# Shaping a nanobody against the lysozyme inhibitor LprI-like protein

The target is a lysozyme inhibitor LprI-like N-terminal domain-containing protein from Pseudomonadaceae.

Target sequence: MKHPLLTIALMTAIAPFAVARNDSPAYSQCMQTAQSTLDMNNCNGAEIERQDARLNSAYKKAIAALEPAQQTQLRDAQRLWIKYRDANCKLYFSLTGGTIDQLNGAGCVLDMTKARADELLKLSEPA

Starting nanobody, numbered sequentially rather than by an antibody scheme: EVQLVESGGGVVQPGRSLRLSCAASGFLFQYYGMHWVRQAPGKGLEWIGNIRFRGKTNYNPSLKSLVTISRDDSTNTLYLQMNSLRAEDTAIYYCARSPFVNDDEDDDLEGLDSWGKGTLVTVSS

Predicted starting complex, target first:
């Protein structure tokens, strides 16, 4: 009896990260059918719109839950966050000089907007 | 530094059309809602309309048939097309930026965080 070589299997899982990404179903469906960087960037644009709406709603809710001194602190933090997002994501819009930069820059804006919305919602939760 | 510079104002005859421009710099222009606002002599500020990320527009209902707002994200330029101008359209026209993309009190002028210096439009025979 000869032994078959057991290849070190490739595991499969290129499972990216078992992240609990709360992407909308519309974003997931859009990305499943995307066939180009332009298609993917259009998916990112639509999801950025949704996540920005969620961020703005979370911000207004958080402001409404705070006393005036903390409202000032949150407004200042949010203004700084917006500047940081632009500076951080601007790097990706020019990182390689190729067309992938538009996809990576939009991805940066999407990811940061989604994360900030989550932070602001958590801020307005009861203690 | 955020900069907004309006141009294209001047004297025009009633019934004519005019296109104003706003050159933007210092931010990722495409991701911001951009607004046009005007102030007639002796009057308060009047919101004209906005354009959001990906080109969605909203207009002051009283002006909707007379104006069109557009944007060119490749040149960071905001536009206001005005048609059938009347003497009551004489005003200083401002462009202004909202802090982010969406979902707002479209006519909440206090939410606008950056303003240009304005361009004067005079509609006169």
């Amino acid at each position: 009896m000869k032994h078959p070589l057991l290849t070190i299997a490739l595991m499969t899982a290129i499972a990216p990260f078992a992240v609990a990404r709360n992407d909308s179903p519309a974003y997931s469906q859009c990305m499943q059918t995307a066939q180009s960087t332009l298609d993917m960037n259009n998916c990112n644009g639509a999801e950025i719109e949704r996540q920005d709406a969620r961020l703005n709603s979370a911000y207004k809710k958080a402001i409404a839950a705070l006393e005036p001194a903390q409202q000032t602190q949150l407004r200042d933090a949010q203004r700084l966050w917006i500047k940081y997002r632009d500076a951080n994501c601007k790097l990706y819009f020019s990182l390689t000089g190729g067309t992938i930069d538009q996809l990576n820059g939009a991805g940066c804006v999407l990811d940061m907007t989604k994360a900030r919305a989550d932070e602001l919602l958590k801020l307005s939760e009861p203690a | 530094e955020v900069q907004l510079v309006e141009s294209g104002g001047g004297v025009v005859q009633p019934g004519r059309s005019l296109r104003l421009s706003c050159a933007a710099s210092g931010f990722l222009f495409q991701y911001y809602g951009m607004h046009w606002v005007r102030q007639a002599p002796g009057k308060g500020l009047e919101w004209i309309g906005n354009i959001r990320f990906r080109g969605k527009t909203n207009y002051n209902p009283s002006l909707k048939s007379l104006v069109t707002i557009s944007r060119d994200d490749s040149t960071n330029t905001l536009y206001l097309q005005m048609n059938s101008l009347r003497a009551e359209d004489t005003a200083i026209y401002y462009c202004a930026r909202s802090p982010f993309v969406n979902d707002d009190e479209d006519d909440d002028l206090e939410g606008l965080d950056s303003w240009g210096k304005g361009t004067l439009v005079t509609v006169s025979s």

All structures and outcomes here are predictions from a model, untested by experiment.

## CDR3 and the neighbouring loops

Trial 1. In the binder's CDR3, P99 grazes target I82, while F100 rests against target D52, R85 and T113. What does P99->M + F100->Y do?

Prediction: The pair is predicted to bind better and becomes the current lead. Y100 now lies against target Y59, M99 brushes target R79 and I82, and binder R54 gains a hydrogen bond to the backbone of target G45. Removing proline may free the loop to bring the aromatic rings together, but neither edit can be credited alone.

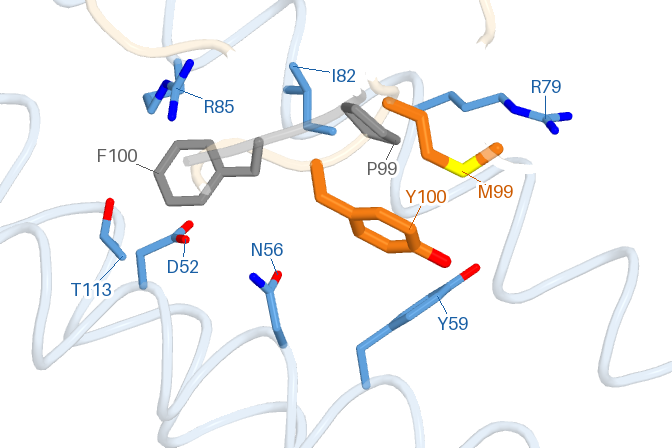
P99->M + F100->Y near target D52, Y59 and I82, with old side chains gray, new ones orange and target residues blue. These views use one predicted model apiece and draw its polar contacts as dashes; only those that persist from model to model count as bonds in the text.

Trial 2. Binder L28 contacts target D86 and F93, Y32 lies against target I82 and hydrogen-bonds to D86, and V101 touches target D52. How does the complex respond to L28->N + Y32->M + V101->D?

Prediction: Predicted binding is far weaker, with no reliable placement of the nanobody, so the current lead stays. Plausibly, the edits remove nonpolar surface and a hydrogen-bonding hydroxyl while setting a negative charge beside target D52.

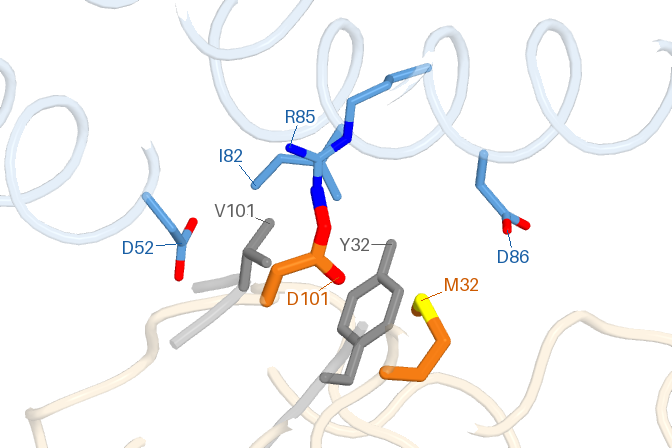
Y32->M + V101->D with target D52, I82, R85 and D86.

Trial 3. Binder Y100 leans on target Y59, and binder E105 forms a salt bridge with target K60. What follows from Y100->F + E105->D?

Prediction: Predicted binding is essentially unchanged, and the edits are not kept. F100 meets target Y59 and Q78, while the shorter D105 has no lasting partner. Unless the effects cancel, neither the hydroxyl nor this salt bridge seems to matter much here.

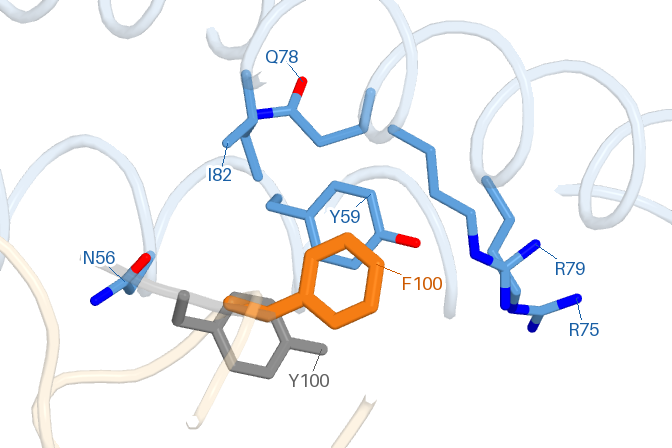
Y100->F beside target Y59, Q78 and I82.

## CDR1 and CDR2

Trial 4. Binder F27 only skims target D86, whereas F53 covers target G45, I48 and E49. What happens when F27->L + F53->I makes both aliphatic?

Prediction: The predicted effect is strongly negative, and the current lead stands. L27 loses steady contact, I53 keeps only target E49, and binder R54 leaves target G45. Binder R97 gains a salt bridge to target D86 and M99 reaches target Q78, without making up the difference. Glycine leaves a shallow spot on a helix, which a broad ring probably covers better than a branched chain.

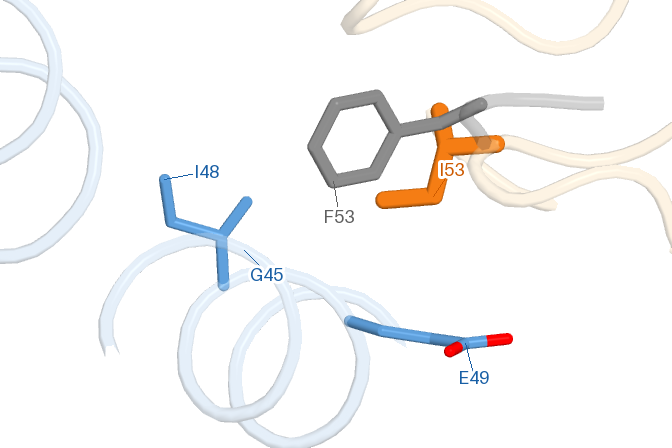
F53->I with target G45, I48 and E49.

Trial 5. Binder L28 touches target F93 and D86, hydrogen-bonding to the latter through its backbone. Binder R54 runs along target G45 and A46 and pairs with E49. Where does L28->F + R54->Q take the design?

Prediction: It is predicted to bind much worse and is dropped. No dependable bound arrangement emerges. Neutral glutamine cannot replace a salt bridge, and phenylalanine may crowd the space beside target F93; either could be responsible.

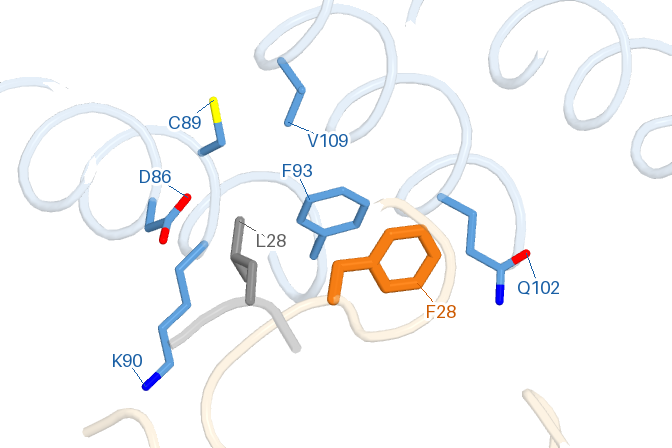
L28->F near target D86, C89, K90 and F93.

## CDR3 along target D52 to Y59

Trial 6. Binder Y100 contacts target Y59, V101 contacts target D52, and G111 has no steady partner. What comes of Y100->F + V101->I + G111->L?

Prediction: Predicted binding is stronger, and all three edits enter the current lead. F100 spreads across target D52, L55, N56 and Y59. I101 fits against target I48, D52 and R85, with a backbone hydrogen bond to D52, and L111 lightly touches target Y59 and K60. Binder M99 gains packing with target Y59 and Q78, and N102 bonds to the backbone of target E49, though Y31 leaves target I48. The added nonpolar bulk probably seats the whole loop more snugly.

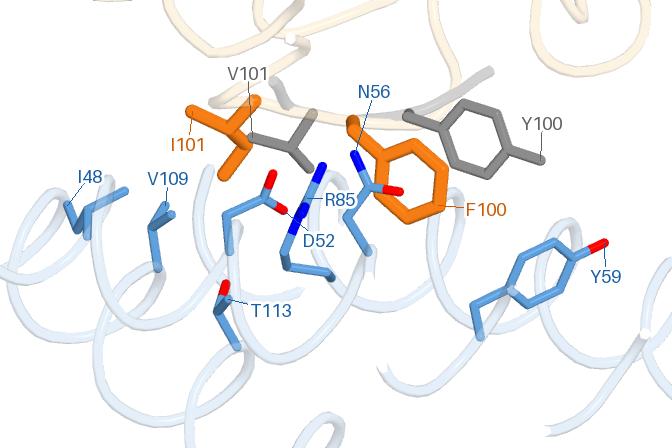
Y100->F + V101->I among target I48, D52, N56, Y59 and R85.

Trial 7. Binder M99 now lies across target Y59, Q78 and I82, while N102 hydrogen-bonds to target D52 and the backbone of E49. Does M99->P + N102->D help or hurt?

Prediction: These edits are predicted to destabilize the complex and are set aside. P99 merely grazes target I82, D102 retains only its backbone bond to target D52, and binder I101 loses target R85, although binder K56 finds a salt bridge with target E49. Lost methionine packing and an added acid near two target acids are both plausible costs.

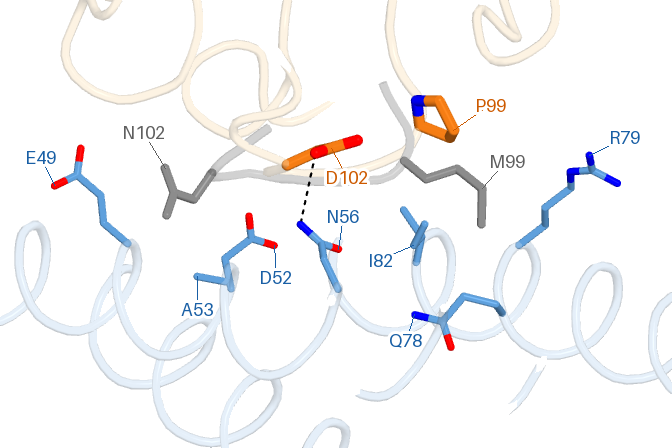
M99->P + N102->D with target E49, D52, Q78 and I82.

Trial 8. Binder R54 pairs with target E49, M99 contacts target Y59, Q78 and I82, and F100 covers target D52, L55, N56 and Y59. What should we expect from R54->I + M99->F + F100->H?

Prediction: Predicted binding is greatly reduced, leaving the current lead in place. The nanobody's position is too uncertain to read contacts from. Possible causes include the missing charge at 54, a rigid ring replacing a flexible chain at 99, and a smaller, more polar ring at 100.

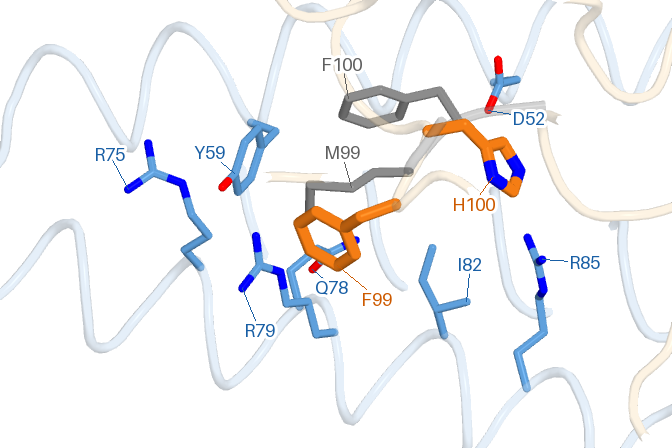
M99->F + F100->H near target D52, Y59, Q78 and I82.

Trial 9. Binder M99 and F100 share target Y59, with the first also reaching Q78 and I82 and the second D52, L55 and N56. How does M99->L + F100->M, which keeps both hydrophobic, fare?

Prediction: This variant is predicted to bind far worse and is not retained. L99 contacts target Y59 and R79, while M100 moves to target N56 and K60. Binder I101 loses target I48, and N102 loses target E49. Side-chain shape appears to matter beyond hydrophobicity, perhaps because it also positions the neighbouring residues.

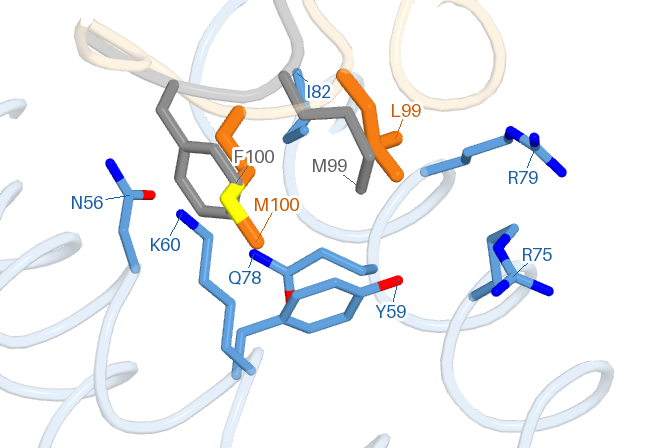
M99->L + F100->M beside target N56, Y59, K60 and R79.

## The middle of CDR3 and target K60

Trial 10. Binder N102 packs against and hydrogen-bonds to target E49 and D52, while D103 just reaches target N56. What is the effect of N102->S + D103->P?

Prediction: The predicted effect is positive, making this the current lead. S102 keeps only the backbone bond to target D52, and P103 still just reaches target N56. Binder D107 gains a salt bridge with target K60, while Y32 loses a hydrogen bond to target R85. The contacts do not clearly explain the gain; proline may stiffen the loop, or removing an acid may ease repulsion.

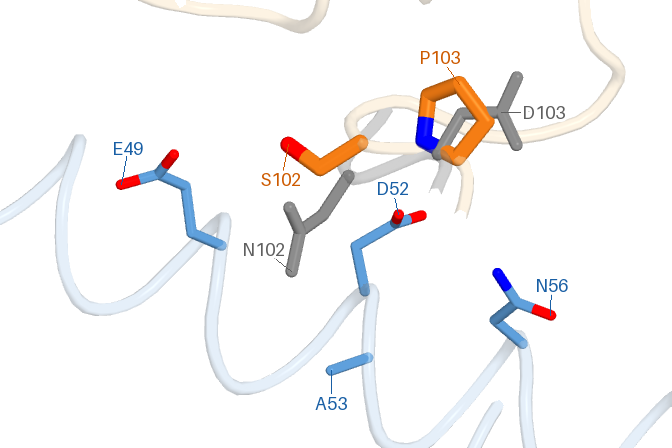
N102->S + D103->P with target E49, D52, A53 and N56.

Trial 11. Binder R54 lies along target G45 and A46 and forms a salt bridge with E49, P103 skims target N56, and L111 now rests on target Y59. What does R54->K + P103->L + L111->H bring?

Prediction: Predicted binding is much weaker, so none of the edits is kept. K54 preserves the salt bridge but loses target A46, L103 brushes target N56 and K60, and H111 shifts to target K60. Binder L28, F53 and I101 lose contacts while Y31, Y32 and R97 gain some. Arginine's reach, proline's rigidity or leucine's packing may be what is missing.

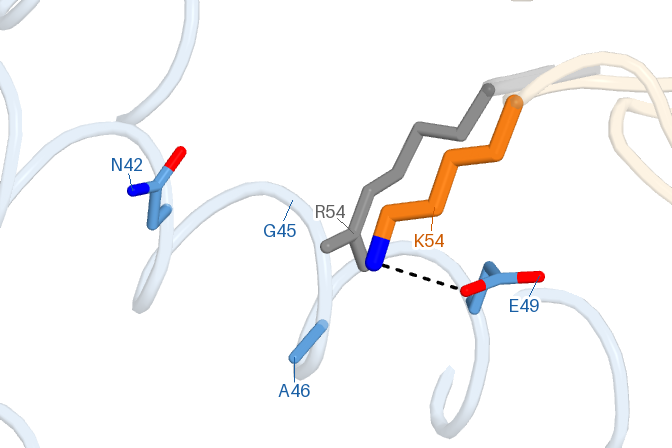
R54->K near target N42, G45, A46 and E49.

Trial 12. Binder M99 spans target Y59, Q78 and I82, the S102 backbone bonds to target D52, and D107 pairs with target K60. What results from M99->N + S102->F + D107->E?

Prediction: The combination is predicted to destabilize the complex severely, and the current lead remains. The nanobody shifts: F102 moves to target Y59 and K60, N99 scarcely meets target I82, and E107 has no stable partner. Binder L28 also loses its backbone bond to target D86. A short polar residue at 99 and a bulky one at 102 may together unseat the loop.

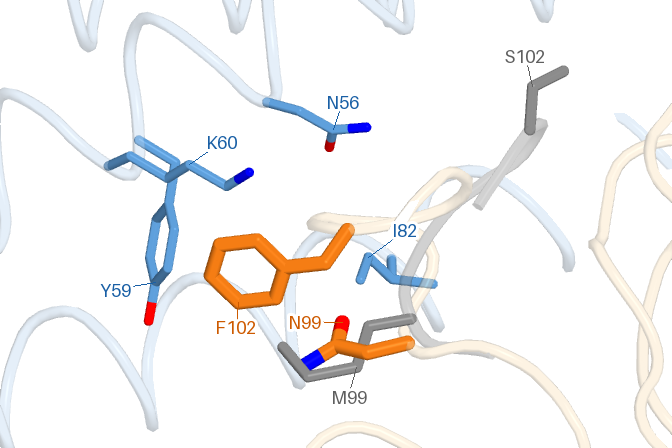
M99->N + S102->F with target N56, Y59, K60 and I82, the old binder overlaid on the new pose.

## Across the three loops

Trial 13. Binder F53 covers target G45, I48 and E49, and F100 sits against target L55, N56 and Y59. How does F53->I + F100->Y compare?

Prediction: Predicted binding is sharply reduced, and the pair is discarded. I53 again holds only target E49. Y100 keeps target N56 but trades L55 and Y59 for K60. Binder Y31 regains target I48, and the E110 backbone bonds to target R79. The echo of trial 4 casts suspicion on I53, though tyrosine, tolerated earlier at 100, may fit the altered loop less well.

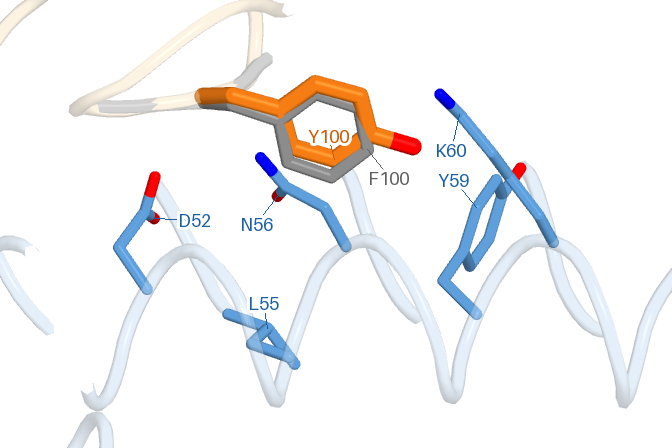
F100->Y beside target L55, N56, Y59 and K60.

Trial 14. Binder L28 contacts target D86 and F93, S102 bonds to target D52, and D107 pairs with target K60. Which way does L28->N + S102->L + D107->T move the design?

Prediction: It is predicted to bind worse and does not replace the current lead. N28 only grazes target F93 and loses the backbone bond to D86, while T107 gives up the salt bridge. L102 keeps its backbone bond and adds contact with target E49, and other CDR1 and CDR2 contacts rearrange. The losses at 28 and 107 seem the likelier causes.

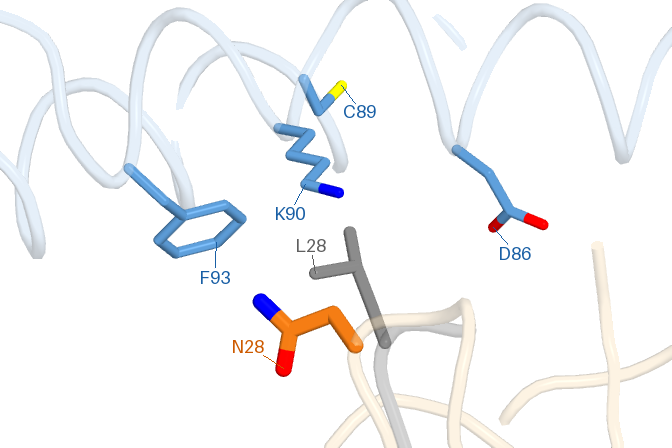
L28->N with target D86, C89, K90 and F93.

Trial 15. Binder Y32 touches target I82 and hydrogen-bonds to D86, F100 lies on target L55, N56 and Y59, and D104 pairs with target K60. What about Y32->R + F100->Y + D104->M?

Prediction: The predicted effect is negative, so the current lead holds. R32 forms a salt bridge with target D86 but sits near the like-charged target R85. Y100 retains only target N56, M104 makes no steady contact, and binder D107 also lets go of target K60. Repulsion and lost interactions probably outweigh new contacts with target E49 and R79.

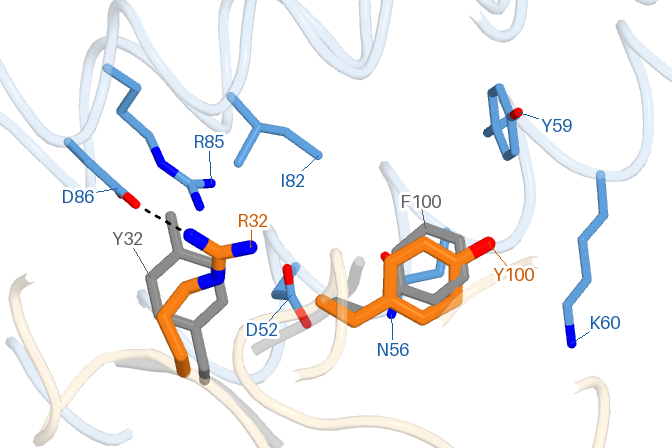
Y32->R + F100->Y near target N56, Y59, R85 and D86.

## The whole interface

The best design is the lead from trial 10, predicted to bind far better than the start. It carries P99->M + V101->I + N102->S + D103->P + G111->L, with position 100 back at phenylalanine.

Final sequence: EVQLVESGGGVVQPGRSLRLSCAASGFLFQYYGMHWVRQAPGKGLEWIGNIRFRGKTNYNPSLKSLVTISRDDSTNTLYLQMNSLRAEDTAIYYCARSMFISPDEDDDLELLDSWGKGTLVTVSS

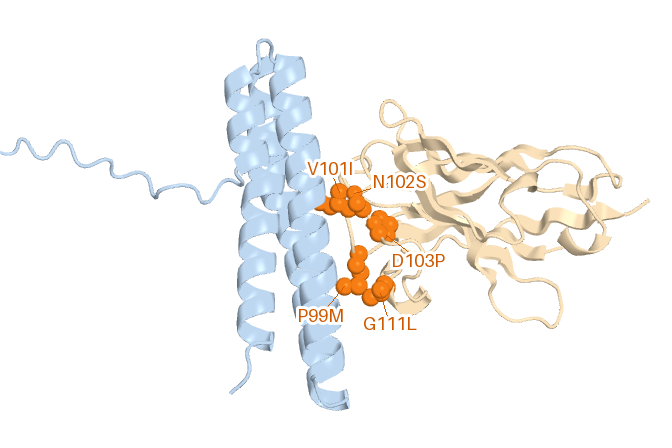
The final complex, with the target pale blue, the binder pale orange and side chains that differ from the start as orange spheres.

What does this target want from a binder? Since every trial combines edits, preferences at single positions are inferences. In CDR3, the predictions favor well-fitted nonpolar side chains against the target's helices: flexible M99 over target Y59, Q78 and I82, aromatic F100 by target L55 and Y59, I101 by target I48 and R85, and L111 on target Y59. They also favor small S102 followed by P103, backbone hydrogen bonds to target D52, and acids at 104 and 107 facing target K60.

In CDR1 and CDR2, the predictions favor the starting residues: hydrophobic L28 on target F93, Y32 hydrogen-bonding to target D86, the F53 ring over target G45 and I48, and the long, positive R54 paired with target E49. Binder Y31 contacts target F93 and V109 but is never varied.

The predictions disfavor combinations that remove the ring at 53, replace L28, M99 or R54 even with similar residues, put acids near target E49 and D52, or bring a positive charge close to target R85.